# Designing a minibinder against a dioxygenase ferredoxin subunit

The target was the 3-phenylpropionate dioxygenase ferredoxin subunit from Methanomicrobia.

Target sequence: MTPWVDVAGIRDLEDGGMKTVPIGGREFLLARARGQYFCADGLCPHLKGELSRGTLTGTVVTCPDHYSQFDLASGAILRWTNLTGVVARADLQAHPPKPLAVYEVKVEGDRVLVRLP

Starting binder: NPPPPESSEGREEYRERILSALEKVIVKDLLLQYRLRRQQRQSQQSQQQLQQHQQQYEQVLQQFLRQVSSDEELKEEVLDARRQLRRLAARQ

The predicted pose of the binder on its target:
Amino acid sequence: MTPWVDVAGIRDLEDGGMKTVPIGGREFLLARARGQYFCADGLCPHLKGELSRGTLTGTVVTCPDHYSQFDLASGAILRWTNLTGVVARADLQAHPPKPLAVYEVKVEGDRVLVRLP
Amino acid sequence: NPPPPESSEGREEYRERILSALEKVIVKDLLLQYRLRRQQRQSQQSQQQLQQHQQQYEQVLQQFLRQVSSDEELKEEVLDARRQLRRLAARQ
């Protein structure tokens, strides 16, 4: 059984906001959209871009490096990269698509808690 | 590397060979760039290796451009690949 980890106050983020949360030597993404909090791996599964430096539109995060897009509610890939042609094909061979790992989040009082595996 | 064949069937096979070779070069570049960038902050040797790799890679792409200089479609594919790779490298 994995414990809940306190990572933020409920006023630390506004809707559309993202931040990197370091826990146990790993980086995680904490995001807020439409009043809800989401937690995912902080580094893009493509090439380790820092997702918190990207953009958040609704629940969709866009990595700033190669414009991978993931749904934070499910971790699903909406776009692997914005590359085209032979570069896109080479990239798929070098970096097979992988969804973004997402984690459970809850609010207790004025604190945001996440449960990591 | 031979010039493009005159027949349409030979041209299609030639095009596929060139694009496959280019794709393999780009796969190698992406894997090596990733590994070298992860290492570079820890040693000056890794920074020199990254610079040497980038120079060698540019020379290989220039060889592709010379080989396909008479085939405008292939030339544009090589140029487009180079533009995408340069843009992405400049934004990291």
């Amino acid at each position: 059984m994995t414990p809940w980890v306190d990572v933020a106050g409920i006023r630390d983020l506004e809707d559309g906001g993202m931040k990197t949360v370091p826990i146990g030597g790993r980086e995680f993404l904490l995001a807020r959209a439409r009043g809800q909090y989401f937690c995912a791996d902080g580094l893009c599964p493509h090439l380790k871009g820092e997702l918190s430096r990207g953009t958040l539109t609704g629940t969709v995060v866009t990595c700033p490096d190669h414009y991978s897009q993931f749904d934070l509610a499910s971790g699903a890939i909406l776009r692997w990269t914005n590359l085209t042609g032979v570069v896109a094909r080479a990239d798929l061979q070098a970096h097979p698509p992988k969804p973004l790992a997402v984690y459970e989040v809850k609010v207790e009082g004025d604190r945001v808690l996440v449960r990591l595996p | 590397n031979p010039p493009p064949p005159e027949s349409s069937e030979g041209r299609e096979e030639y095009r596929e060979r060139i694009l496959s070779a280019l794709e393999k070069v780009i796969v190698k570049d992406l894997l090596l760039q990733y590994r070298l960038r992860r290492q570079q902050r820890q040693s000056q040797q890794s920074q020199q290796q990254l610079q040497q790799h980038q120079q060698q890679y540019e020379q290989v792409l220039q060889q592709f451009l010379r080989q396909v200089s008479s085939d405008e479609e292939l030339k544009e594919e090589v140029l487009d690949a180079r533009r995408q790779l340069r843009r992405l490298a400049a934004r990291q």

Every structure and binding outcome here was predicted by computation, and none was measured.

## The margins of the interface

The first mutant carried Leu88→Gln in binder helix 3, where the leucine lay against the target's His66 and Leu83. Once it was introduced, the predicted interaction stayed about the same, so the starting design remained the incumbent, or best design so far. Glutamine left Leu83 but kept touching His66 and hydrogen-bonded to it, perhaps an even trade.

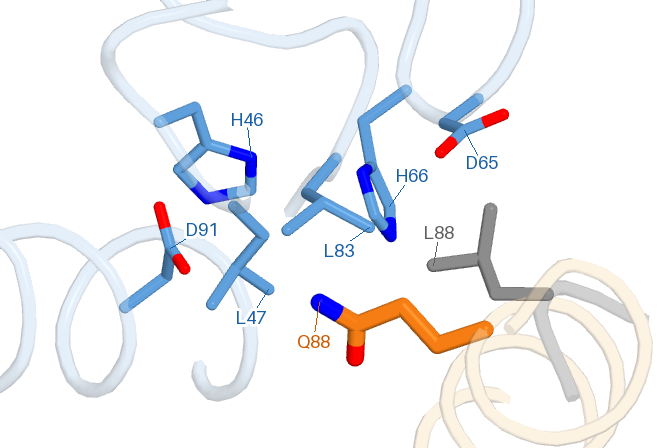
Leu88→Gln near the target's His66 and Leu83, with the old side chain gray, the new one orange and target residues blue. Only one of the repeated predictions is pictured each time, with dashes for its possible hydrogen bonds; only those that persist from model to model count as bonds in the text.

Tyr34→Thr changed a helix 1 residue with no steady target contact. Judged against the incumbent, the mutant's modelled hold was neither firmer nor looser. Threonine touched the target's Leu47 in a shifted pose, but gains and losses elsewhere apparently balanced.

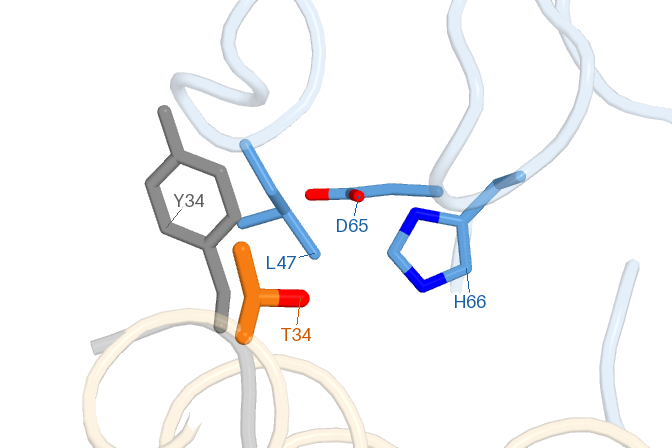
Tyr34→Thr near the target's Leu47, Asp65 and His66, with the old binder laid onto the new pose.

In Pro2→Leu/Glu23→Ile/Leu79→Glu/Arg87→Glu, only Glu23 had engaged the target, resting on Val86 and Arg89, forming a salt bridge with Arg89 and hydrogen-bonding to Gln93. Computationally, this mutant bound less well than the incumbent. Isoleucine touched the target's Val86, Arg89 and Ala90 but could form neither polar bond. That may have mattered, although the other substitutions could have disturbed the binder's fold or charge.

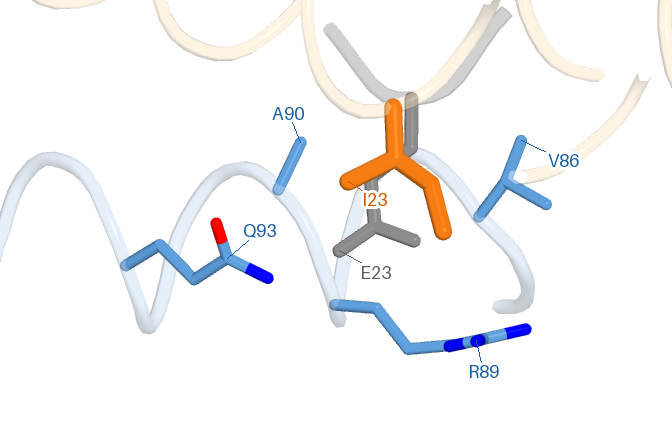
Glu23→Ile beside the target's Val86, Arg89, Ala90 and Gln93.

Leu19→Ile altered a helix 1 residue that only grazed the target's Val86. With isoleucine in place, predicted binding was essentially unchanged. The pose shifted, but the contact remained marginal, suggesting that this position contributed little.

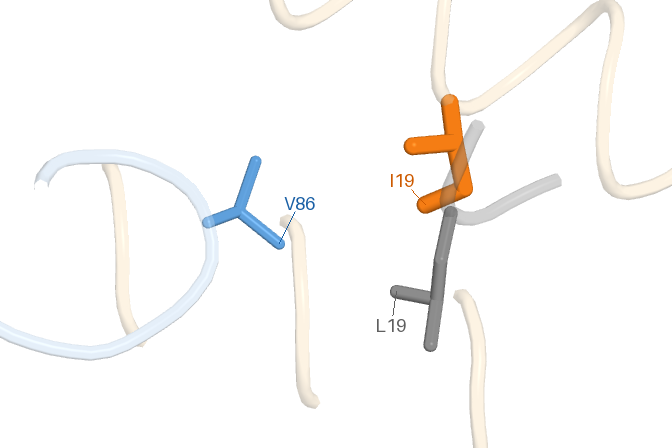
Leu19→Ile near the target's Val86.

## The middle of helix 1

Next came Leu22→Phe/Ile26→Phe/Tyr34→Gly/Leu88→Met. Leu22 had touched the target's Val86, Ile26 its Val86 and Ala90, and Leu88 its His66 and Leu83, while Tyr34 had no lasting contact. Relative to the incumbent, the predicted hold was far looser, and no reliable pose emerged. Two aromatic rings may have crowded the target's helix, and glycine may have loosened the binder's, but the effects could not be separated.

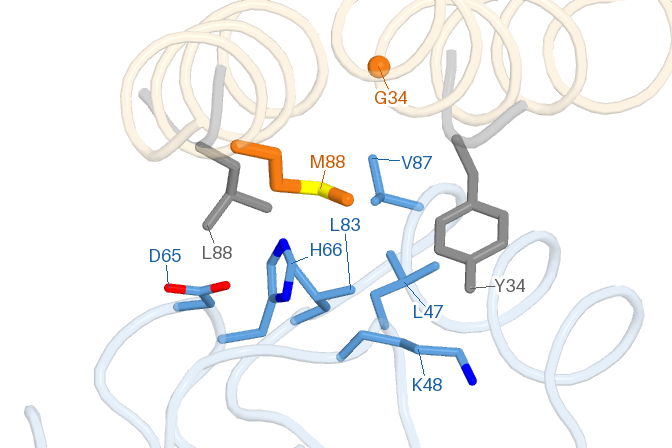
Leu88→Met and Tyr34→Gly near the target's Leu47, His66 and Leu83.

Leu30→Lys replaced a side chain lying across the target's Ala90, Asp91 and Ala94. In the computation, this mutant bound far worse than the incumbent. Lysine formed a salt bridge with Asp91 but lost both alanines. Alanines offer a flat, nonpolar surface, and an ion pair probably could not repay the loss of the leucine covering it.

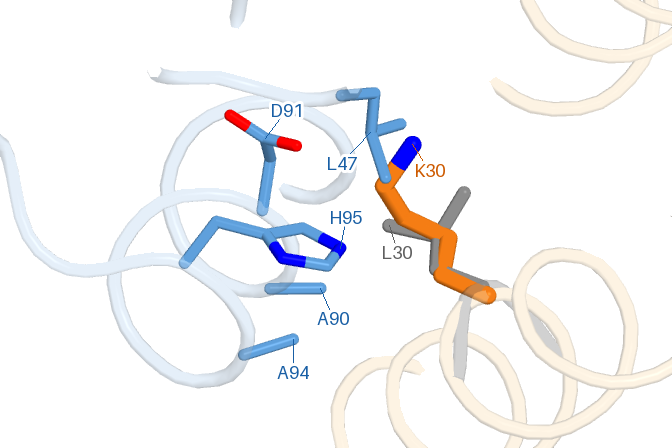
Leu30→Lys beside the target's Ala90, Asp91 and Ala94.

Glu23→Ala/Gln84→Glu/Leu88→Met/Gln92→Thr involved both contacting helices. Besides the contacts of Glu23 and Leu88, Gln84 had hydrogen-bonded to the backbone and side chain of the target's Thr84 and touched Val87; Gln92 had no steady partner. Once these substitutions were introduced, the predicted interaction weakened greatly, leaving no dependable pose. Disturbing polar contacts on both helices together was a possible cause.

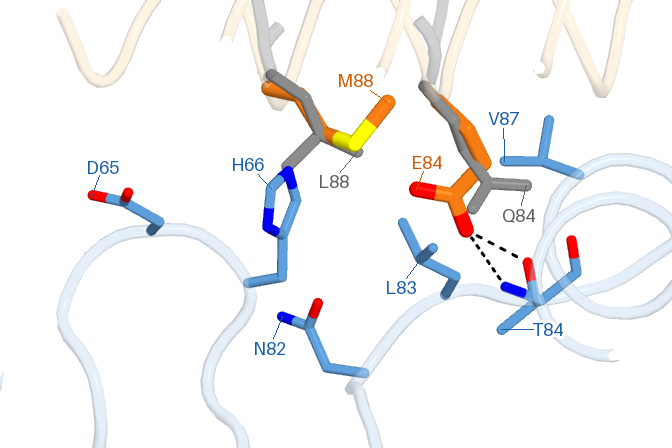
Gln84→Glu and Leu88→Met near the target's His66, Leu83, Thr84 and Val87.

Leu19→Phe/Leu22→Pro/Glu23→Asp/Leu31→Phe changed three binder residues facing the target's Val86, including the partner of its Arg89 and Gln93, plus Leu31, which rested on its Ala94. Beside the incumbent's, this mutant's modelled grip was much looser. In a shifted pose, Phe19 reached the target's Val86 and Phe31 its Leu47, Asp91 and His95, but positions 22 and 23 lost steady contact. Proline cannot donate a helical backbone hydrogen bond and may have distorted helix 1.

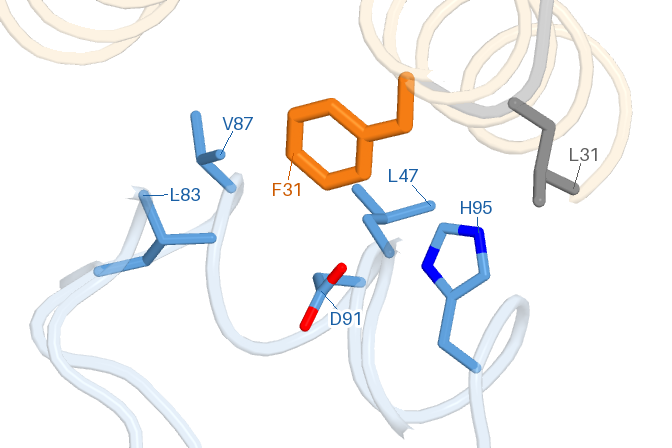
Leu31→Phe near the target's Leu47, Asp91 and His95, with the old binder laid onto the new pose.

Glu23→Gln removed the charge from the binder's partner for the target's Arg89 and Gln93. Computationally, it bound comparably to the incumbent. Glutamine kept the bond to Gln93 and lay against the target's Val86, Arg89 and Ala90, so the salt bridge appeared dispensable.

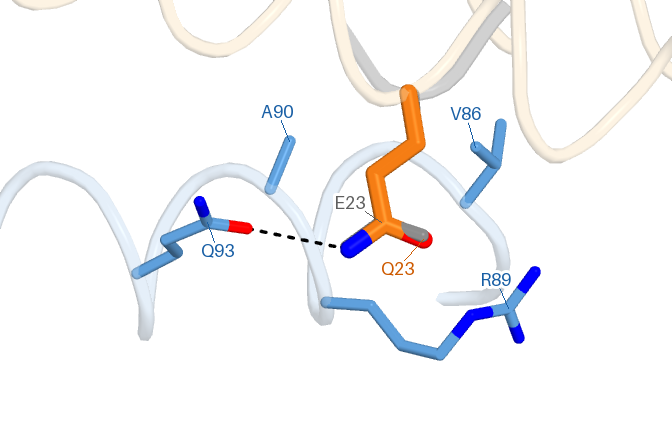
Glu23→Gln beside the target's Val86, Arg89, Ala90 and Gln93.

Leu31→Arg replaced the leucine resting on the target's Ala94. With it introduced, the predicted interaction strengthened, and this mutant became the incumbent. Arginine still touched Ala94 and added a hydrogen bond to the backbone of the target's Gln93. Its long aliphatic stem probably preserved the packing while its tip supplied the bond.

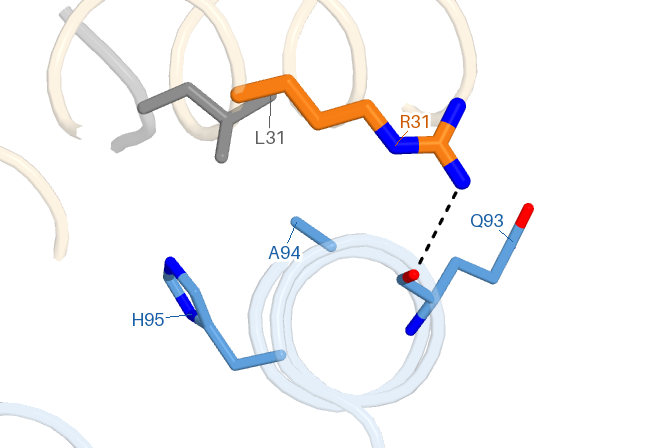
Leu31→Arg beside the target's Gln93, Ala94 and His95.

## Helix 1 together with the end of helix 3

On the Arg31 background came Leu22→Gly/Tyr34→Trp/Gln84→His/Gln92→Glu. Here Leu22 touched the target's Val86, Tyr34 and Gln92 its Leu47, and Gln84 its Leu83, Thr84 and Val87. Judged against the incumbent, the predicted hold was far looser, with no trustworthy pose. Glycine removed a nonpolar side chain and histidine may not have matched glutamine's bonding geometry, though neither was tested alone.

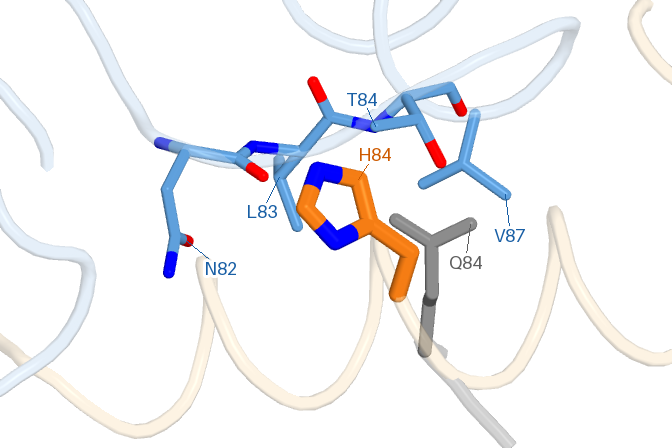
Gln84→His near the target's Leu83, Thr84 and Val87, with the mutant laid onto the earlier pose.

Glu23→Val replaced the glutamate that bonded to the target's Arg89 and Gln93 and touched Val86 and Ala90. As modelled, it bound less well than the incumbent. Valine kept only Val86 and Ala90, and the binder's Arg91 also lost a salt bridge to the target's Asp65. The cost in this background may therefore not have been purely local.

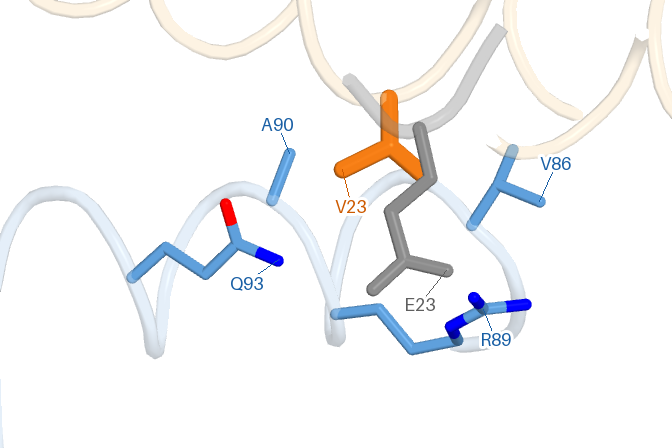
Glu23→Val beside the target's Val86, Arg89, Ala90 and Gln93.

Leu22→Val/Glu23→Ala/Gln84→Glu/Arg87→Glu altered the binder's contacts with the target's Val86, Arg89, Gln93 and Thr84, and Arg87's hydrogen bond to the target's Asn82. Once they were introduced, the predicted interaction weakened sharply. Glu84 kept glutamine's contacts, but Val22 scarcely reached the target's Val86, Ala23 touched only its Ala90, and Glu87 had no steady partner. The pose shifted and the binder's Leu30 left both target alanines, suggesting that helix 1 had come unseated.

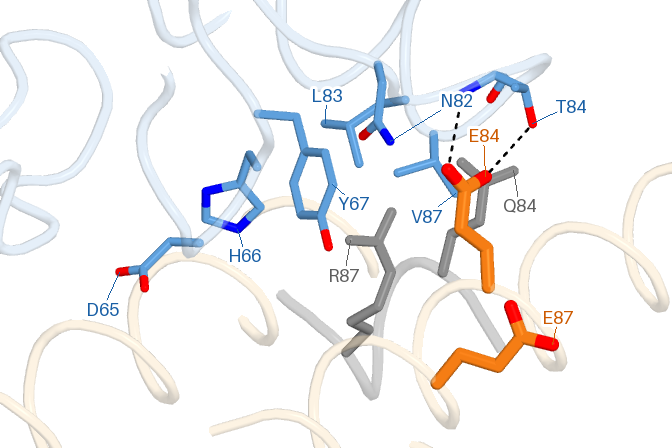
Gln84→Glu and Arg87→Glu near the target's Asn82, Leu83, Thr84 and Val87.

Leu19→Gln changed a residue that brushed the target's Val86 and Arg89. Against the incumbent, its computed hold was no firmer and no looser. Glutamine only skimmed Val86, again consistent with a peripheral position.

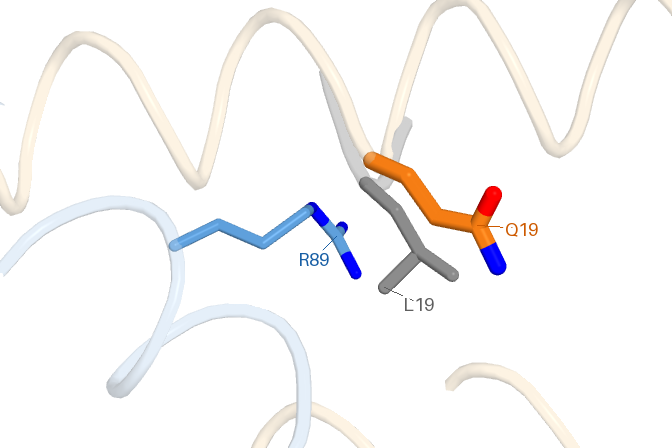
Leu19→Gln near the target's Arg89.

That substitution reappeared in Leu19→Gln/Gln44→Pro/Leu88→Met/Arg91→Lys. Gln44, in helix 2, had no steady target contact, and Leu88 touched the target's His66 and Leu83. Arg91 bonded to the backbone of the target's Pro64 and formed a salt bridge with its Asp65. Computationally, this mutant bound better and became the incumbent, with all four substitutions carried forward. Met88 kept leucine's partners, while Lys91 gave up the salt bridge but bonded to the backbones of both Pro64 and Asp65. Gln19 and Pro44 added no contacts. A better fit to this target loop was plausible, but no single substitution could be credited.

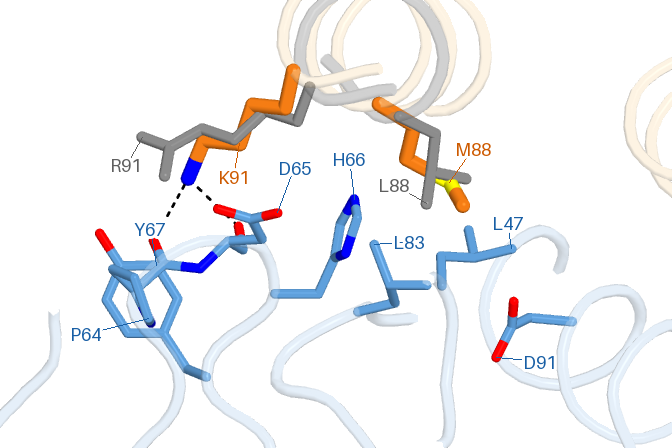
Leu88→Met and Arg91→Lys near the target's Pro64, Asp65, His66 and Leu83.

## The face against the target's Val86 to Ala94

In Glu23→Leu/Glu77→Ile/Asp80→Asn/Ala81→Gln, Glu23 had held the target's Val86, Arg89 and Gln93, while the three helix 3 residues had only brushed the stretch from its Thr84 to Arg89. With these changes, predicted binding fell steeply and no reliable pose was found. Glutamine may have been too large for the space Ala81 occupied, but the contacts did not establish a cause.

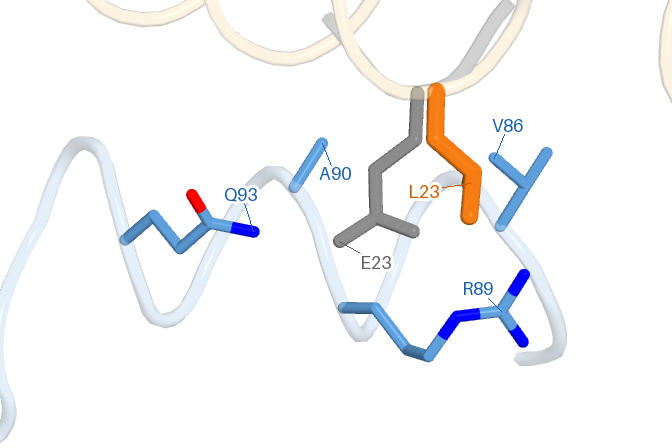
Glu23→Leu near the target's Val86, Arg89 and Gln93, with the mutant laid onto the earlier pose.

Ile26→Phe/Val27→Ile/Ala81→Leu/Gln92→Glu came next. Ile26 had touched the target's Val86 and Ala90, and Val27 its Ala90 and Gln93. Ala81 had grazed the target's Val86 and Val87, and Gln92 its Leu47 and His66. Compared with the incumbent's, the modelled hold was far looser, and the binder could not be placed with confidence. Three larger side chains around one target helix may have overfilled the interface.

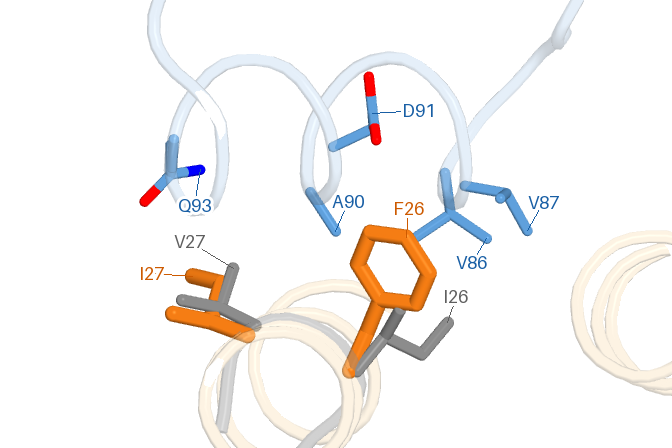
Ile26→Phe and Val27→Ile near the target's Val86, Ala90 and Gln93, with the mutant laid onto the earlier pose.

Glu23→Val was tried on this incumbent too, again removing the bonds to the target's Arg89 and Gln93. Computationally, it bound about as well as the incumbent. Valine now touched the target's Arg89 as well as Val86 and Ala90, and the binder's Gln19 settled onto Val86. This packing may have compensated, so the substitution's effect seemed to depend on its background.

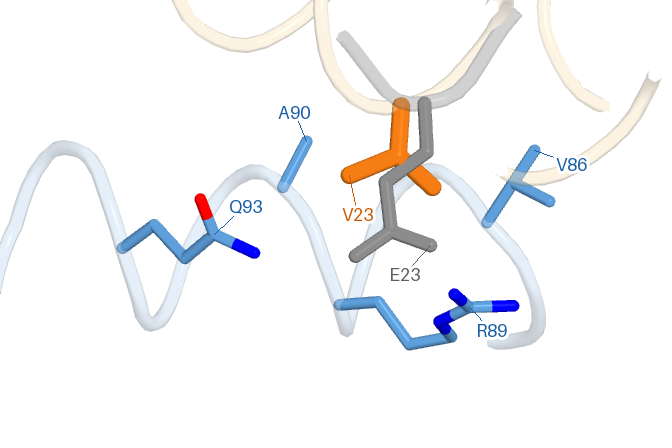
Glu23→Val beside the target's Val86, Arg89, Ala90 and Gln93.

Val27→Thr put a hydroxyl on the residue touching the target's Ala90 and Gln93. Once it was introduced, the predicted interaction persisted essentially unaltered, and the incumbent stayed. Threonine kept both contacts and also reached the target's Ala94, probably because its shape resembles valine's.

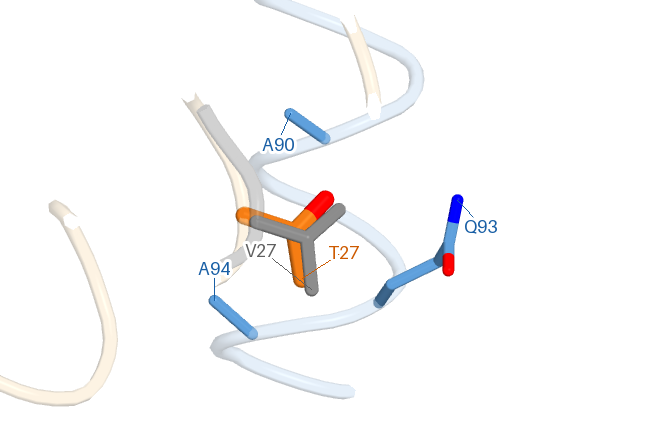
Val27→Thr beside the target's Ala90, Gln93 and Ala94.

## What the target wanted from a binder

The best design carried Leu19→Gln/Leu31→Arg/Gln44→Pro/Leu88→Met/Arg91→Lys. It was predicted to bind far better than the start, with a confidently modelled interface.

Final binder: NPPPPESSEGREEYRERIQSALEKVIVKDLRLQYRLRRQQRQSPQSQQQLQQHQQQYEQVLQQFLRQVSSDEELKEEVLDARRQLRRMAAKQ

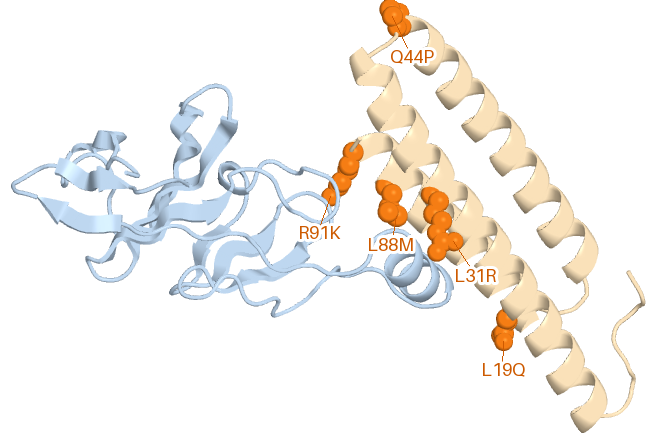
The final complex, with the target pale blue, the binder pale orange and side chains that differ from the start as orange spheres.

The predictions favored a row of medium-sized aliphatic side chains on binder helix 1, with Leu22, Ile26, Val27 and Leu30 covering the target's Val86, Ala90 and Ala94. Leu30 had the clearest support, while position 27 also accepted threonine. Beside this row, binder position 31 favored arginine, which could both pack and bond to the target's backbone. Position 23 accepted glutamate or glutamine facing the target's Arg89 and Gln93, and valine in only one background.

On helix 3, the favored design set Gln84 against the target's Thr84, Leu85 on its Val87, Met88 on its His66 and Leu83, and Lys91 at the backbone of its Pro64 and Asp65. Binder positions 19, 34 and 88 each tolerated a polar replacement.

The predictions argued most directly against trading the nonpolar contact at binder position 30 for a lysine salt bridge. Less certainly, since these changes came only in combinations, they disfavored glycine or proline in the contacting stretch of helix 1, shrinking Leu22, and adding bulk at positions 22, 26 or 81.